# Editing a minibinder against a bacterial PIN domain-containing protein

Target sequence: MSALLLDTHVWLWYAEGVARRLKPSVVNQIEDALLTNRLHVSAVSVWEIGLLVAKNRITLSAPVKDWVQHAATIPGLRLSPLDWQSALESTVLPGMPHADPADRLLVATARISGYTLVTRDQKILDYGKAGHINVLAA

Starting minibinder, 70 residues: QKLLTKKEMLRRYLRLARRAARGGLSGAEEAEMAEMERISAEARASGAYSEEDLEYFRQLKRWYERAKAQ

Computed backbone of the complex, before any changes:
């Protein structure tokens, strides 16, 4: 069973319980990963959520600090730090010349660690289809 | 007496935590929480759950209680 890395929006949707945004099969796989300590989110996603709240682009069910502290500590979830190998890999991703920094960091994390990146982003899904990473379409 | 799988316990704690954070529990949801607590309290006697499962349920309960405090 490969470990899962959630992209930022998938994590938001799962944590807020917006079930209609996620396929039932994906929710089931996230639950399986939680129960086996194989679910990851990245510190990059914490940073992205903080920026979205600061820019009034999203509203969370609680103040952002409380929200993150609760959503990142669900039993079975691991917060993956951004290590130097992933940071460097993000600058040289084969076949991905144009992606924003957060997407590049998440993709690089998935590549280095062998995680399956759970995403709805079509560019990332195409990157997986090309064989560069494992992906799960949310 | 109905046994819940580890996954069913996770799902219920998640739903109840989201409800608690957004406006508190209804009477029916409070009854559901009480039933989950009863199941957890009787879980050792049932023999249906491993020690790892019992520890996971304790972690879920602590996690849920933090959501109530928000």
């Amino acid at each position: 069973m490969s470990a899962l890395l959630l992209d930022t929006h998938v994590w938001l949707w799962y944590a807020e319980g917006v079930a209609r945004r996620l396929k039932p099969s994906v929710v089931n796989q996230i639950e399986d990963a939680l129960l086996t300590n194989r679910l990851h989110v990245s510190a990059v996603s914490v940073w992205e959520i903080g920026l979205l709240v600061a820019k009034n682009r999203i509203t969370l069910s609680a103040p952002v600090k409380d929200w993150v502290q609760h959503a990142a500590t669900i039993p079975g979830l691991r917060l993956s730090p951004l290590d130097w190998q992933s940071a460097l890999e993000s600058t040289v991703l084969p076949g991905m010349p144009h992606a924003d920094p957060a997407d590049r960091l998440l993709v690089a994390t998935a590549r280095i660690s062998g995680y399956t990146l759970v995403t709805r982003d079509q560019k990332i899904l195409d990157y997986g289809k090309a064989g560069h990473i494992n992906v799960l379409a949310a | 007496q109905k046994l819940l799988t580890k996954k069913e316990m996770l799902r219920r704690y998640l739903r109840l935590a989201r409800r608690a954070a957004r406006g508190g529990l209804s009477g029916a949801e409070e009854a559901e929480m009480a039933e989950m607590e009863r199941i957890s309290a009787e879980a050792r006697a049932s023999g249906a759950y491993s020690e790892e499962d019992l520890e996971y349920f304790r972690q879920l309960k602590r996690w849920y209680e933090r959501a109530k405090a928000q």

Binder helices 1 and 3 form the interface. Helix 1 sets leucines against target Tyr14, Leu34, Leu35 and Ile74, and basic side chains against target Glu16, Glu31 and Asp32. Helix 3 covers the target from His70 to Pro75.

All structures and binding outcomes here are computational estimates, and none has been measured. Edited residues belong to the binder and their contact partners to the target. The starting design is the first lead.

## 1. Tyr56Phe

Tyr56 rests on target Leu35 and Pro75 and hydrogen-bonds to the Pro75 backbone. The mutant is predicted to bind about as well as the current lead, which stays. Phe56 keeps the packing without the bond, suggesting that the hydroxyl adds little.

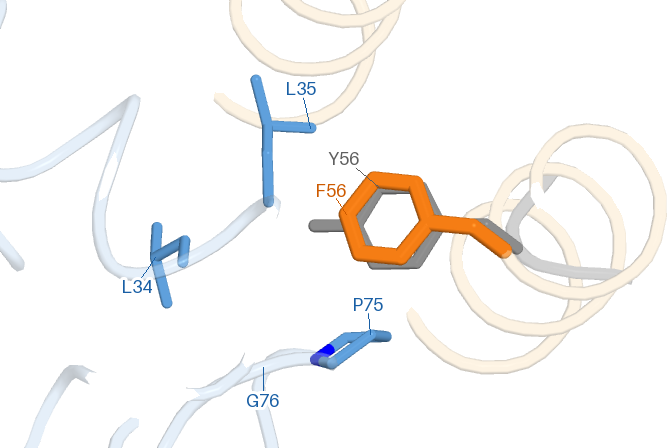
Tyr56Phe near target Leu35 and Pro75, with the old side chain gray, the new one orange and target residues blue. These views use one predicted model apiece and draw its polar contacts as dashes; the text counts only contacts that most of the models share.

## 2. Leu14Phe/Arg18Asn/Tyr56Glu/Leu60Arg

Leu14 touches target Tyr14 and Ile74, Arg18 bonds to the target backbone at Tyr14 and Ala15, and Tyr56 and Leu60 meet Pro75. With these edits, predicted engagement is far worse than the current lead's. No reliable pose emerges. Charges around nonpolar Pro75 may contribute, but no edit is isolated.

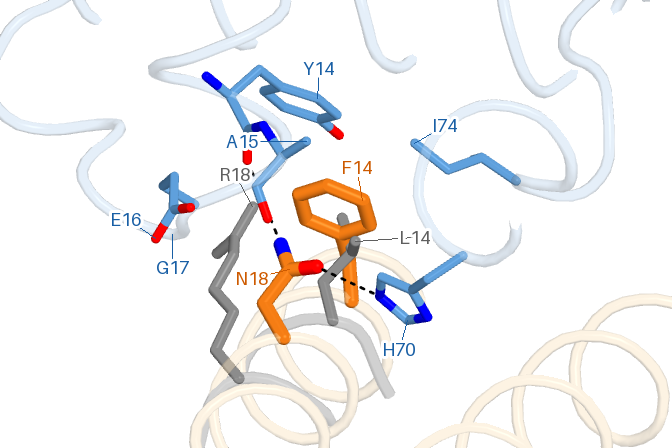
Arg18Asn and Leu14Phe with target Tyr14, Ala15 and Ile74.

## 3. Leu10His

Leu10 lies against target Glu31, Leu34 and Leu35. The mutant's computed binding is weaker than the current lead's. His10 keeps both leucines and trades Glu31 for Ile74, while binder Tyr56 loses its hydrogen bond. A polar ring probably suits this greasy patch less well.

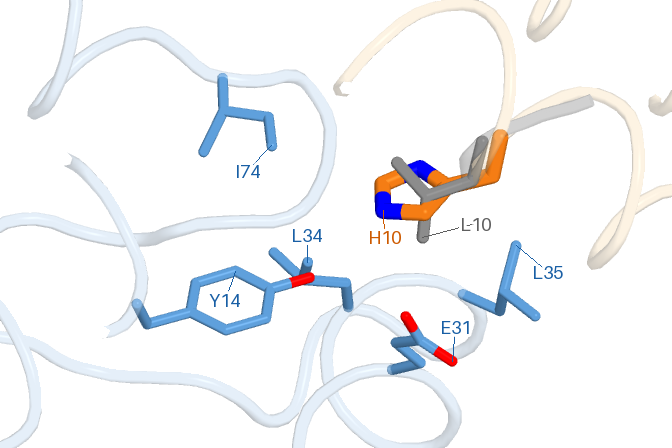
Leu10His among target Leu34, Leu35 and Ile74.

## 4. Arg18Trp/Arg22Ile

Arg18 bonds to the target backbone at Tyr14 and Ala15. Arg22 engages the backbone and charge of Glu16 and touches Ser61. The pair is predicted to be highly unfavorable for binding.

Trp18 touches Ala15 and Ala71, Ile22 retains only Ser61, and binder Lys7, Leu10 and Leu14 lose some packing. Nonpolar contact apparently fails to replace the arginines' polar bonds.

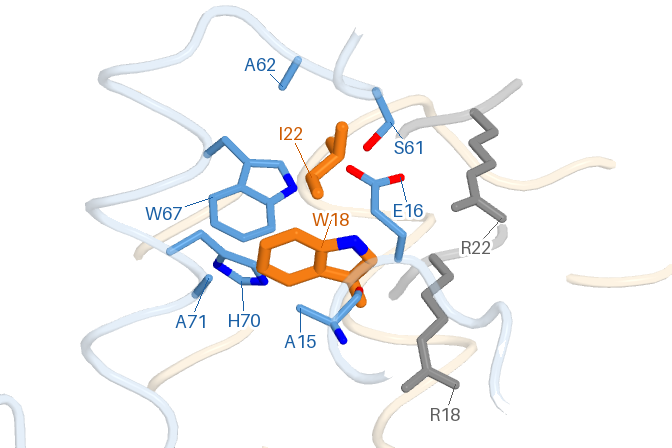
Arg18Trp/Arg22Ile beside target Ala15, Glu16, Ser61 and Ala71.

## 5. Leu10Val/Arg22Glu/Trp63His/Ala67His

Leu10 meets target Leu34 and Leu35, Arg22 pairs with Glu16, and Trp63 and Ala67 rest on His70. Together the edits probably impair binding, by the prediction.

Both histidines bond to Thr73, but Val10 hardly reaches the leucines, Glu22 sits near like-charged Glu16, and binder Arg18 loses its backbone bonds. The helix 1 losses may outweigh any gain on helix 3.

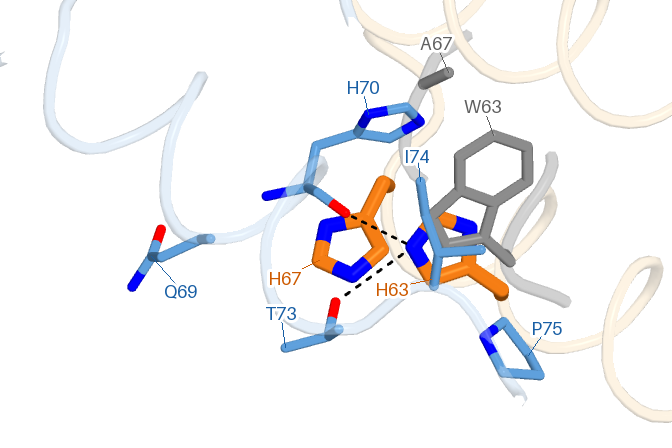
Trp63His and Ala67His near target Gln69, His70 and Thr73.

## 6. Lys7Met/Arg66Val

Lys7 forms a salt bridge with target Asp32 and bonds to Asn28, while Arg66 bonds to Thr73. The mutant is expected to be far less able to bind, and it cannot be placed on the target with confidence. Losing positive charge beside an acidic patch is a plausible cause.

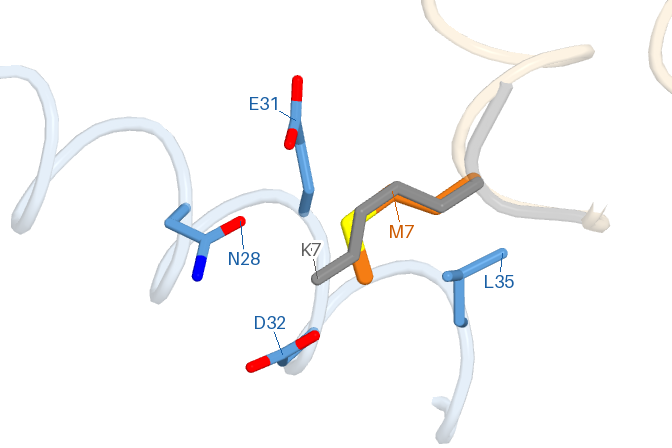
Lys7Met, overlaid on the lead's pose, near target Asn28, Glu31 and Asp32.

## 7. Leu10Ile/Leu60Ile/Ala67Ser/Gln70Met

Leu10 touches target Glu31, Leu34 and Leu35, while Leu60, Ala67 and Gln70 touch Pro75, His70 and Asp66, respectively. With these edits, modelled engagement is far worse than the current lead's.

Ile10 keeps only Leu35, Met70 moves to His70, and Ile60 and Ser67 retain their partners. Binder Arg18 loses its Ala15 bond. Side chains branched near the backbone may fit poorly, though the blame cannot be divided.

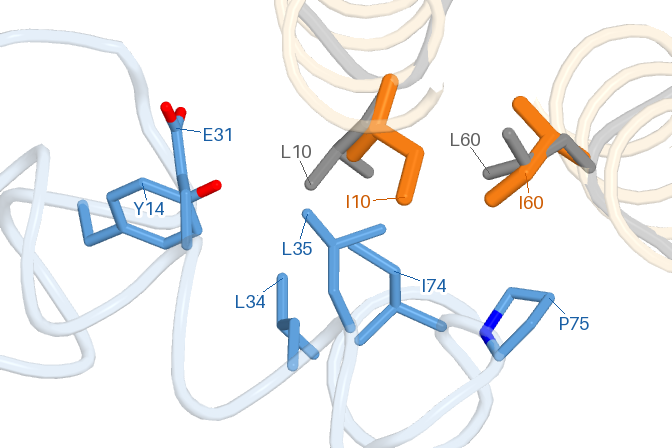
Leu10Ile and Leu60Ile with target Leu34, Leu35 and Pro75.

## 8. Met33Asp

Met33, on helix 2, has no lasting target contact. The mutant's predicted binding is stronger, and it becomes the current lead. Asp33 also stays off the target. Elsewhere, binder Trp63 gains Thr73 and binder Leu14 loses Ile74, shifts that do not clearly explain the gain.

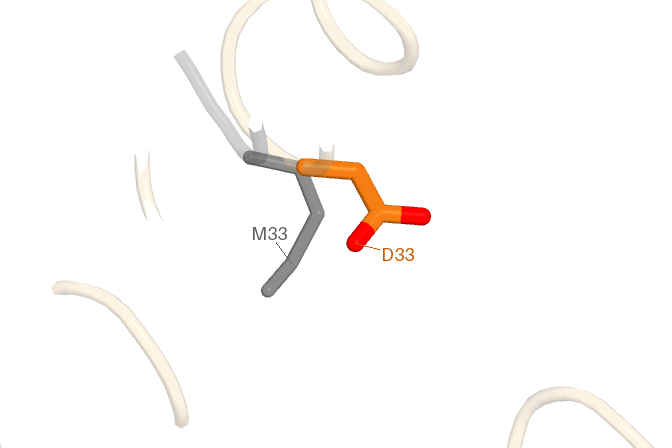
Met33Asp, with no target residue near enough to draw.

## 9. Ala21Phe/Arg44Met

Ala21, on helix 1, only grazes target Ser61, and Arg44, on helix 2, has no steady partner. The pair is computed to be favorable for binding and is carried forward.

Phe21 reaches Ala62, Trp67 and His70, while Met44 remains out of contact. Filling this partly aromatic surface is the likeliest reason, although neither edit is tested alone.

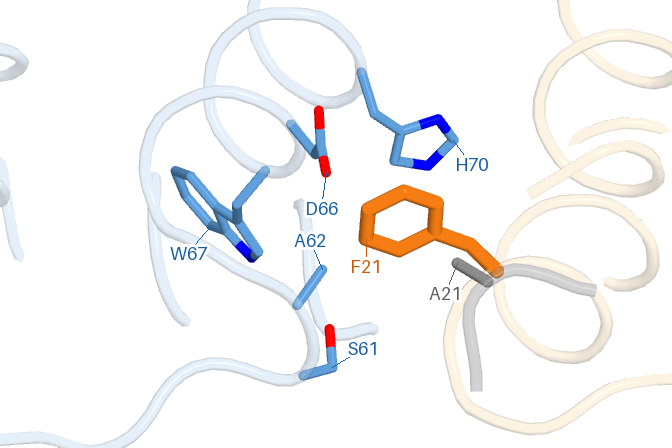
Ala21Phe facing target Ala62, Trp67 and His70.

## 10. Arg11His/Phe21His

Arg11 bonds to target Asn28 and forms a salt bridge with Glu31, while Phe21 covers Ala62, Trp67 and His70. These edits are predicted to impair binding.

His11 hydrogen-bonds to Glu31 without the salt bridge, and His21 trades Trp67 for Asp66. Poorer hydrophobic packing at position 21 may be part of the cost.

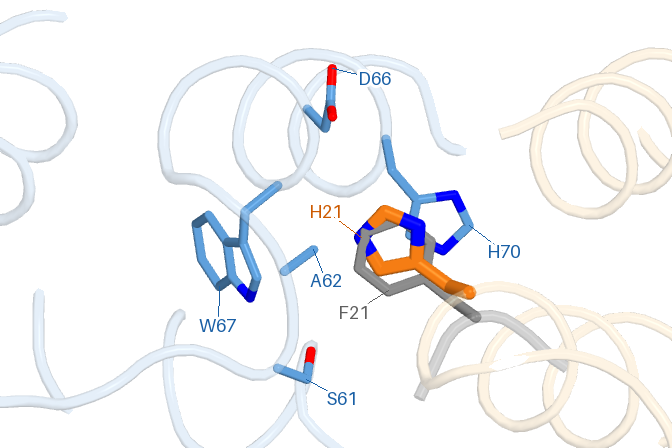
Phe21His near target Ala62, Asp66, Trp67 and His70.

## 11. Leu60Val

Leu60 leans on target Pro75. The edit is expected to leave the binder less able to bind. Val60 still touches Pro75, so the contacts offer no clear explanation. Valine's shorter reach or lower helix propensity could matter.

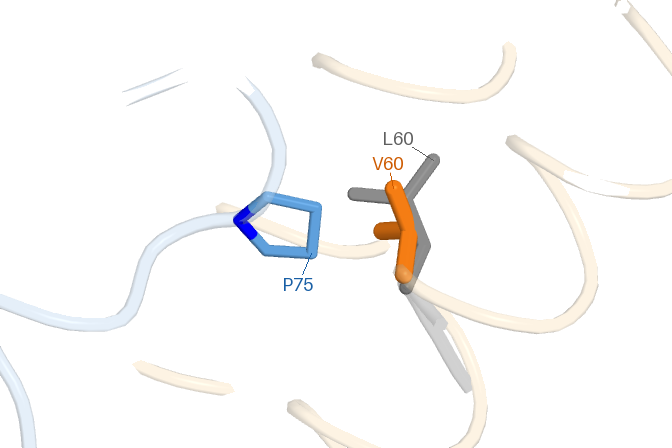
Leu60Val beside target Pro75.

## 12. Arg18Gly/Phe21Asn/Gln59Leu/Trp63Asn

Arg18 bonds to the backbone of target Tyr14, Phe21 covers the Trp67 patch, Gln59 touches Pro75, and Trp63 spans His70 to Pro75. With these edits, predicted engagement is far worse than the current lead's.

Gly18 and Asn21 scarcely reach the target, although Leu59 keeps Pro75 and Asn63 bonds to His70 and Thr73. Lost helix 1 contacts and glycine's flexibility are plausible causes.

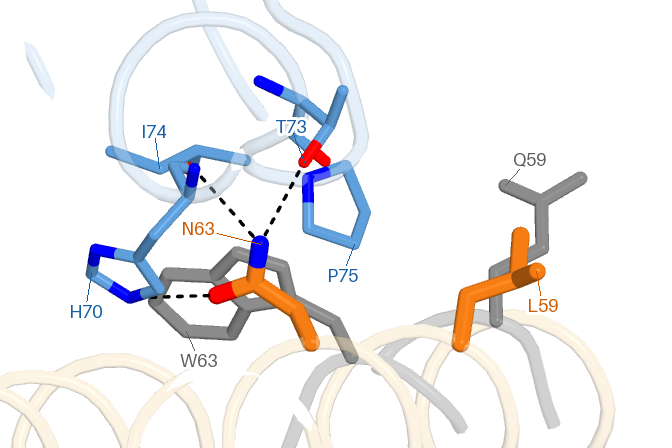
Trp63Asn and Gln59Leu with target His70, Thr73 and Pro75.

## 13. Arg11Lys

Arg11 holds target Asn28 and Glu31. The mutant's computed binding is on par with that of the current lead, which stays. Lys11 lies against Glu31 without the hydrogen bond or salt bridge. Those bonds seem dispensable, which points toward Phe21His as the cost in mutant 10.

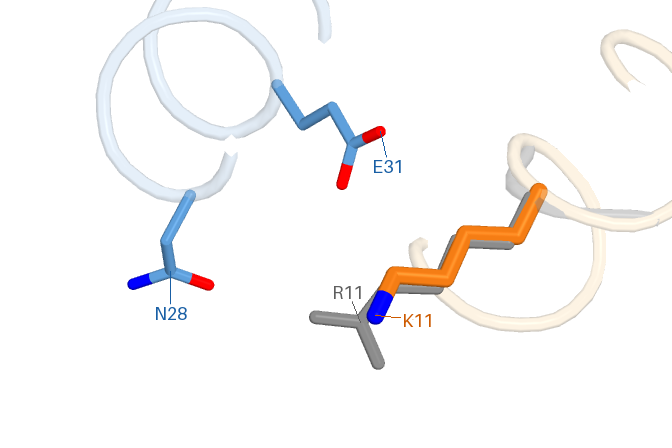
Arg11Lys beside target Asn28 and Glu31.

## 14. Arg22Asn/Arg66Asn

In the current lead, Arg22 bonds to the backbone of target Glu16 and touches Ser61, while Arg66 has no steady partner. The pair is predicted to be roughly neutral for binding and is not kept.

Asn22 bonds to Ser61, and Asn66 makes no lasting contact. Neither arginine appears essential here, hinting that positions 18 and 7 matter more in mutants 4 and 6.

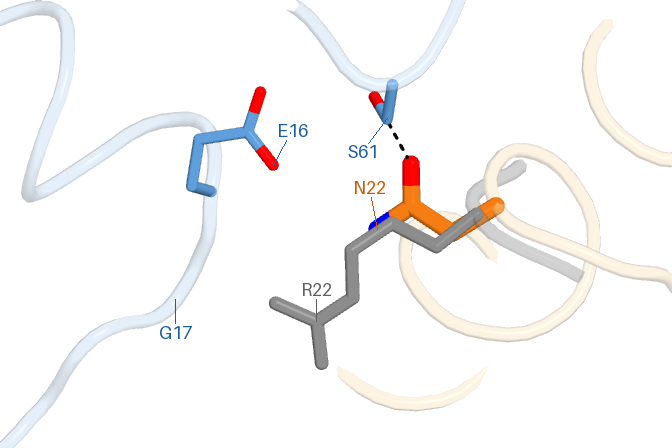
Arg22Asn near target Glu16, Gly17 and Ser61.

## 15. Phe21Leu/Ala41Asp/Glu42Ala/Trp63His

Phe21 covers target Ala62, Trp67 and His70, and Trp63 spans His70 to Pro75, bonding to the His70 backbone. Ala41 and Glu42 lie outside the interface on helix 2. The edits are predicted to improve binding, and the mutant becomes the current lead.

Leu21 keeps the patch and adds Asp66, while His63 keeps the packing and adds hydrogen bonding to His70. Binder Leu14 regains target Tyr14, and binder Arg18 regains Ala15. Smaller side chains may seat the helices better, but Asp41 and Ala42, still out of contact, could also contribute.

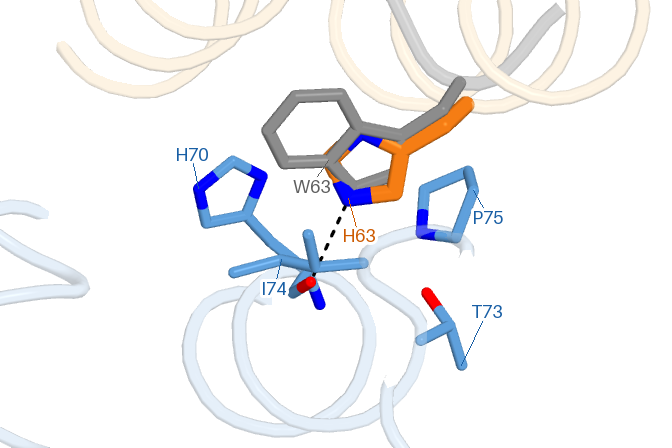
Trp63His against target His70, Thr73, Ile74 and Pro75.

## 16. Lys7Arg/Leu21Arg/His63Ala/Glu65Asp

Lys7 pairs with target Asp32, Leu21 covers the Trp67 patch, His63 bonds to His70, and Glu65 has no steady partner. The mutant is expected to be far less able to bind.

Arg7 adds a salt bridge to Glu31, but Arg21 keeps only His70 and Ala63 only Pro75. Asp65 stays off the target. Lost packing at positions 21 and 63 probably outweighs the new charge pair.

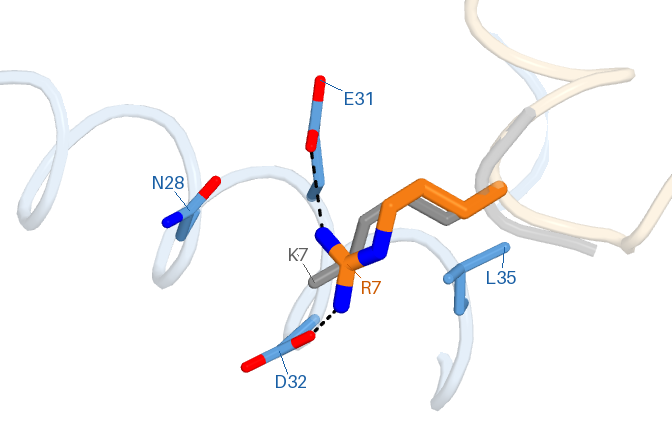
Lys7Arg near target Glu31, Asp32 and Leu35.

## The final design and the target's preferences

Mutant 15 is the best overall, with predicted binding far better than the start's and a confidently modelled interface. It carries Ala21Leu/Met33Asp/Ala41Asp/Glu42Ala/Arg44Met/Trp63His.

Final sequence: QKLLTKKEMLRRYLRLARRALRGGLSGAEEAEDAEMERISDAAMASGAYSEEDLEYFRQLKRHYERAKAQ

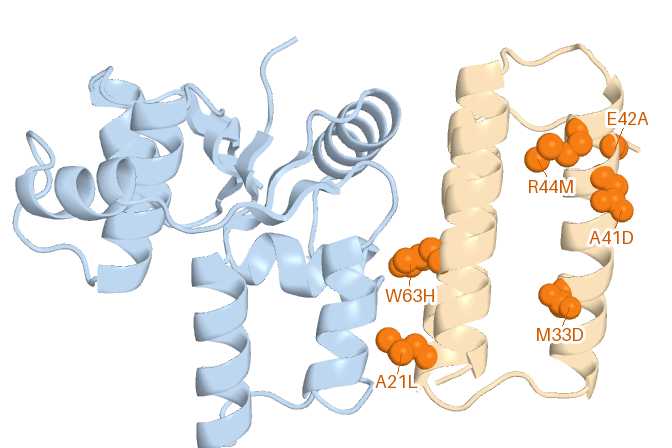
The final complex, with the target pale blue, the binder pale orange and side chains changed from the start as orange spheres.

On binder helix 1, the predictions favor leucines at 10 and 14 against target Leu34, Leu35, Tyr14 and Ile74, and leucine or phenylalanine at 21 over Ala62, Trp67 and His70. They also favor keeping binder Lys7 near target Asp32 and binder Arg18 on the target backbone. On helix 3, they favor an aromatic ring at 56 and leucine at 60 around target Pro75, with histidine or tryptophan at 63 to both pack against and bond to His70.

Binder position 11 tolerates lysine, and 22 and 66 tolerate asparagine. Asp33 helps without touching the target.

The predictions disfavor histidine at 10 and valine at 60. With less certainty, because the edits come in groups, they also disfavor valine or isoleucine at 10, polar residues at 21, alanine at 63, charges around target Pro75 and an acid facing target Glu16.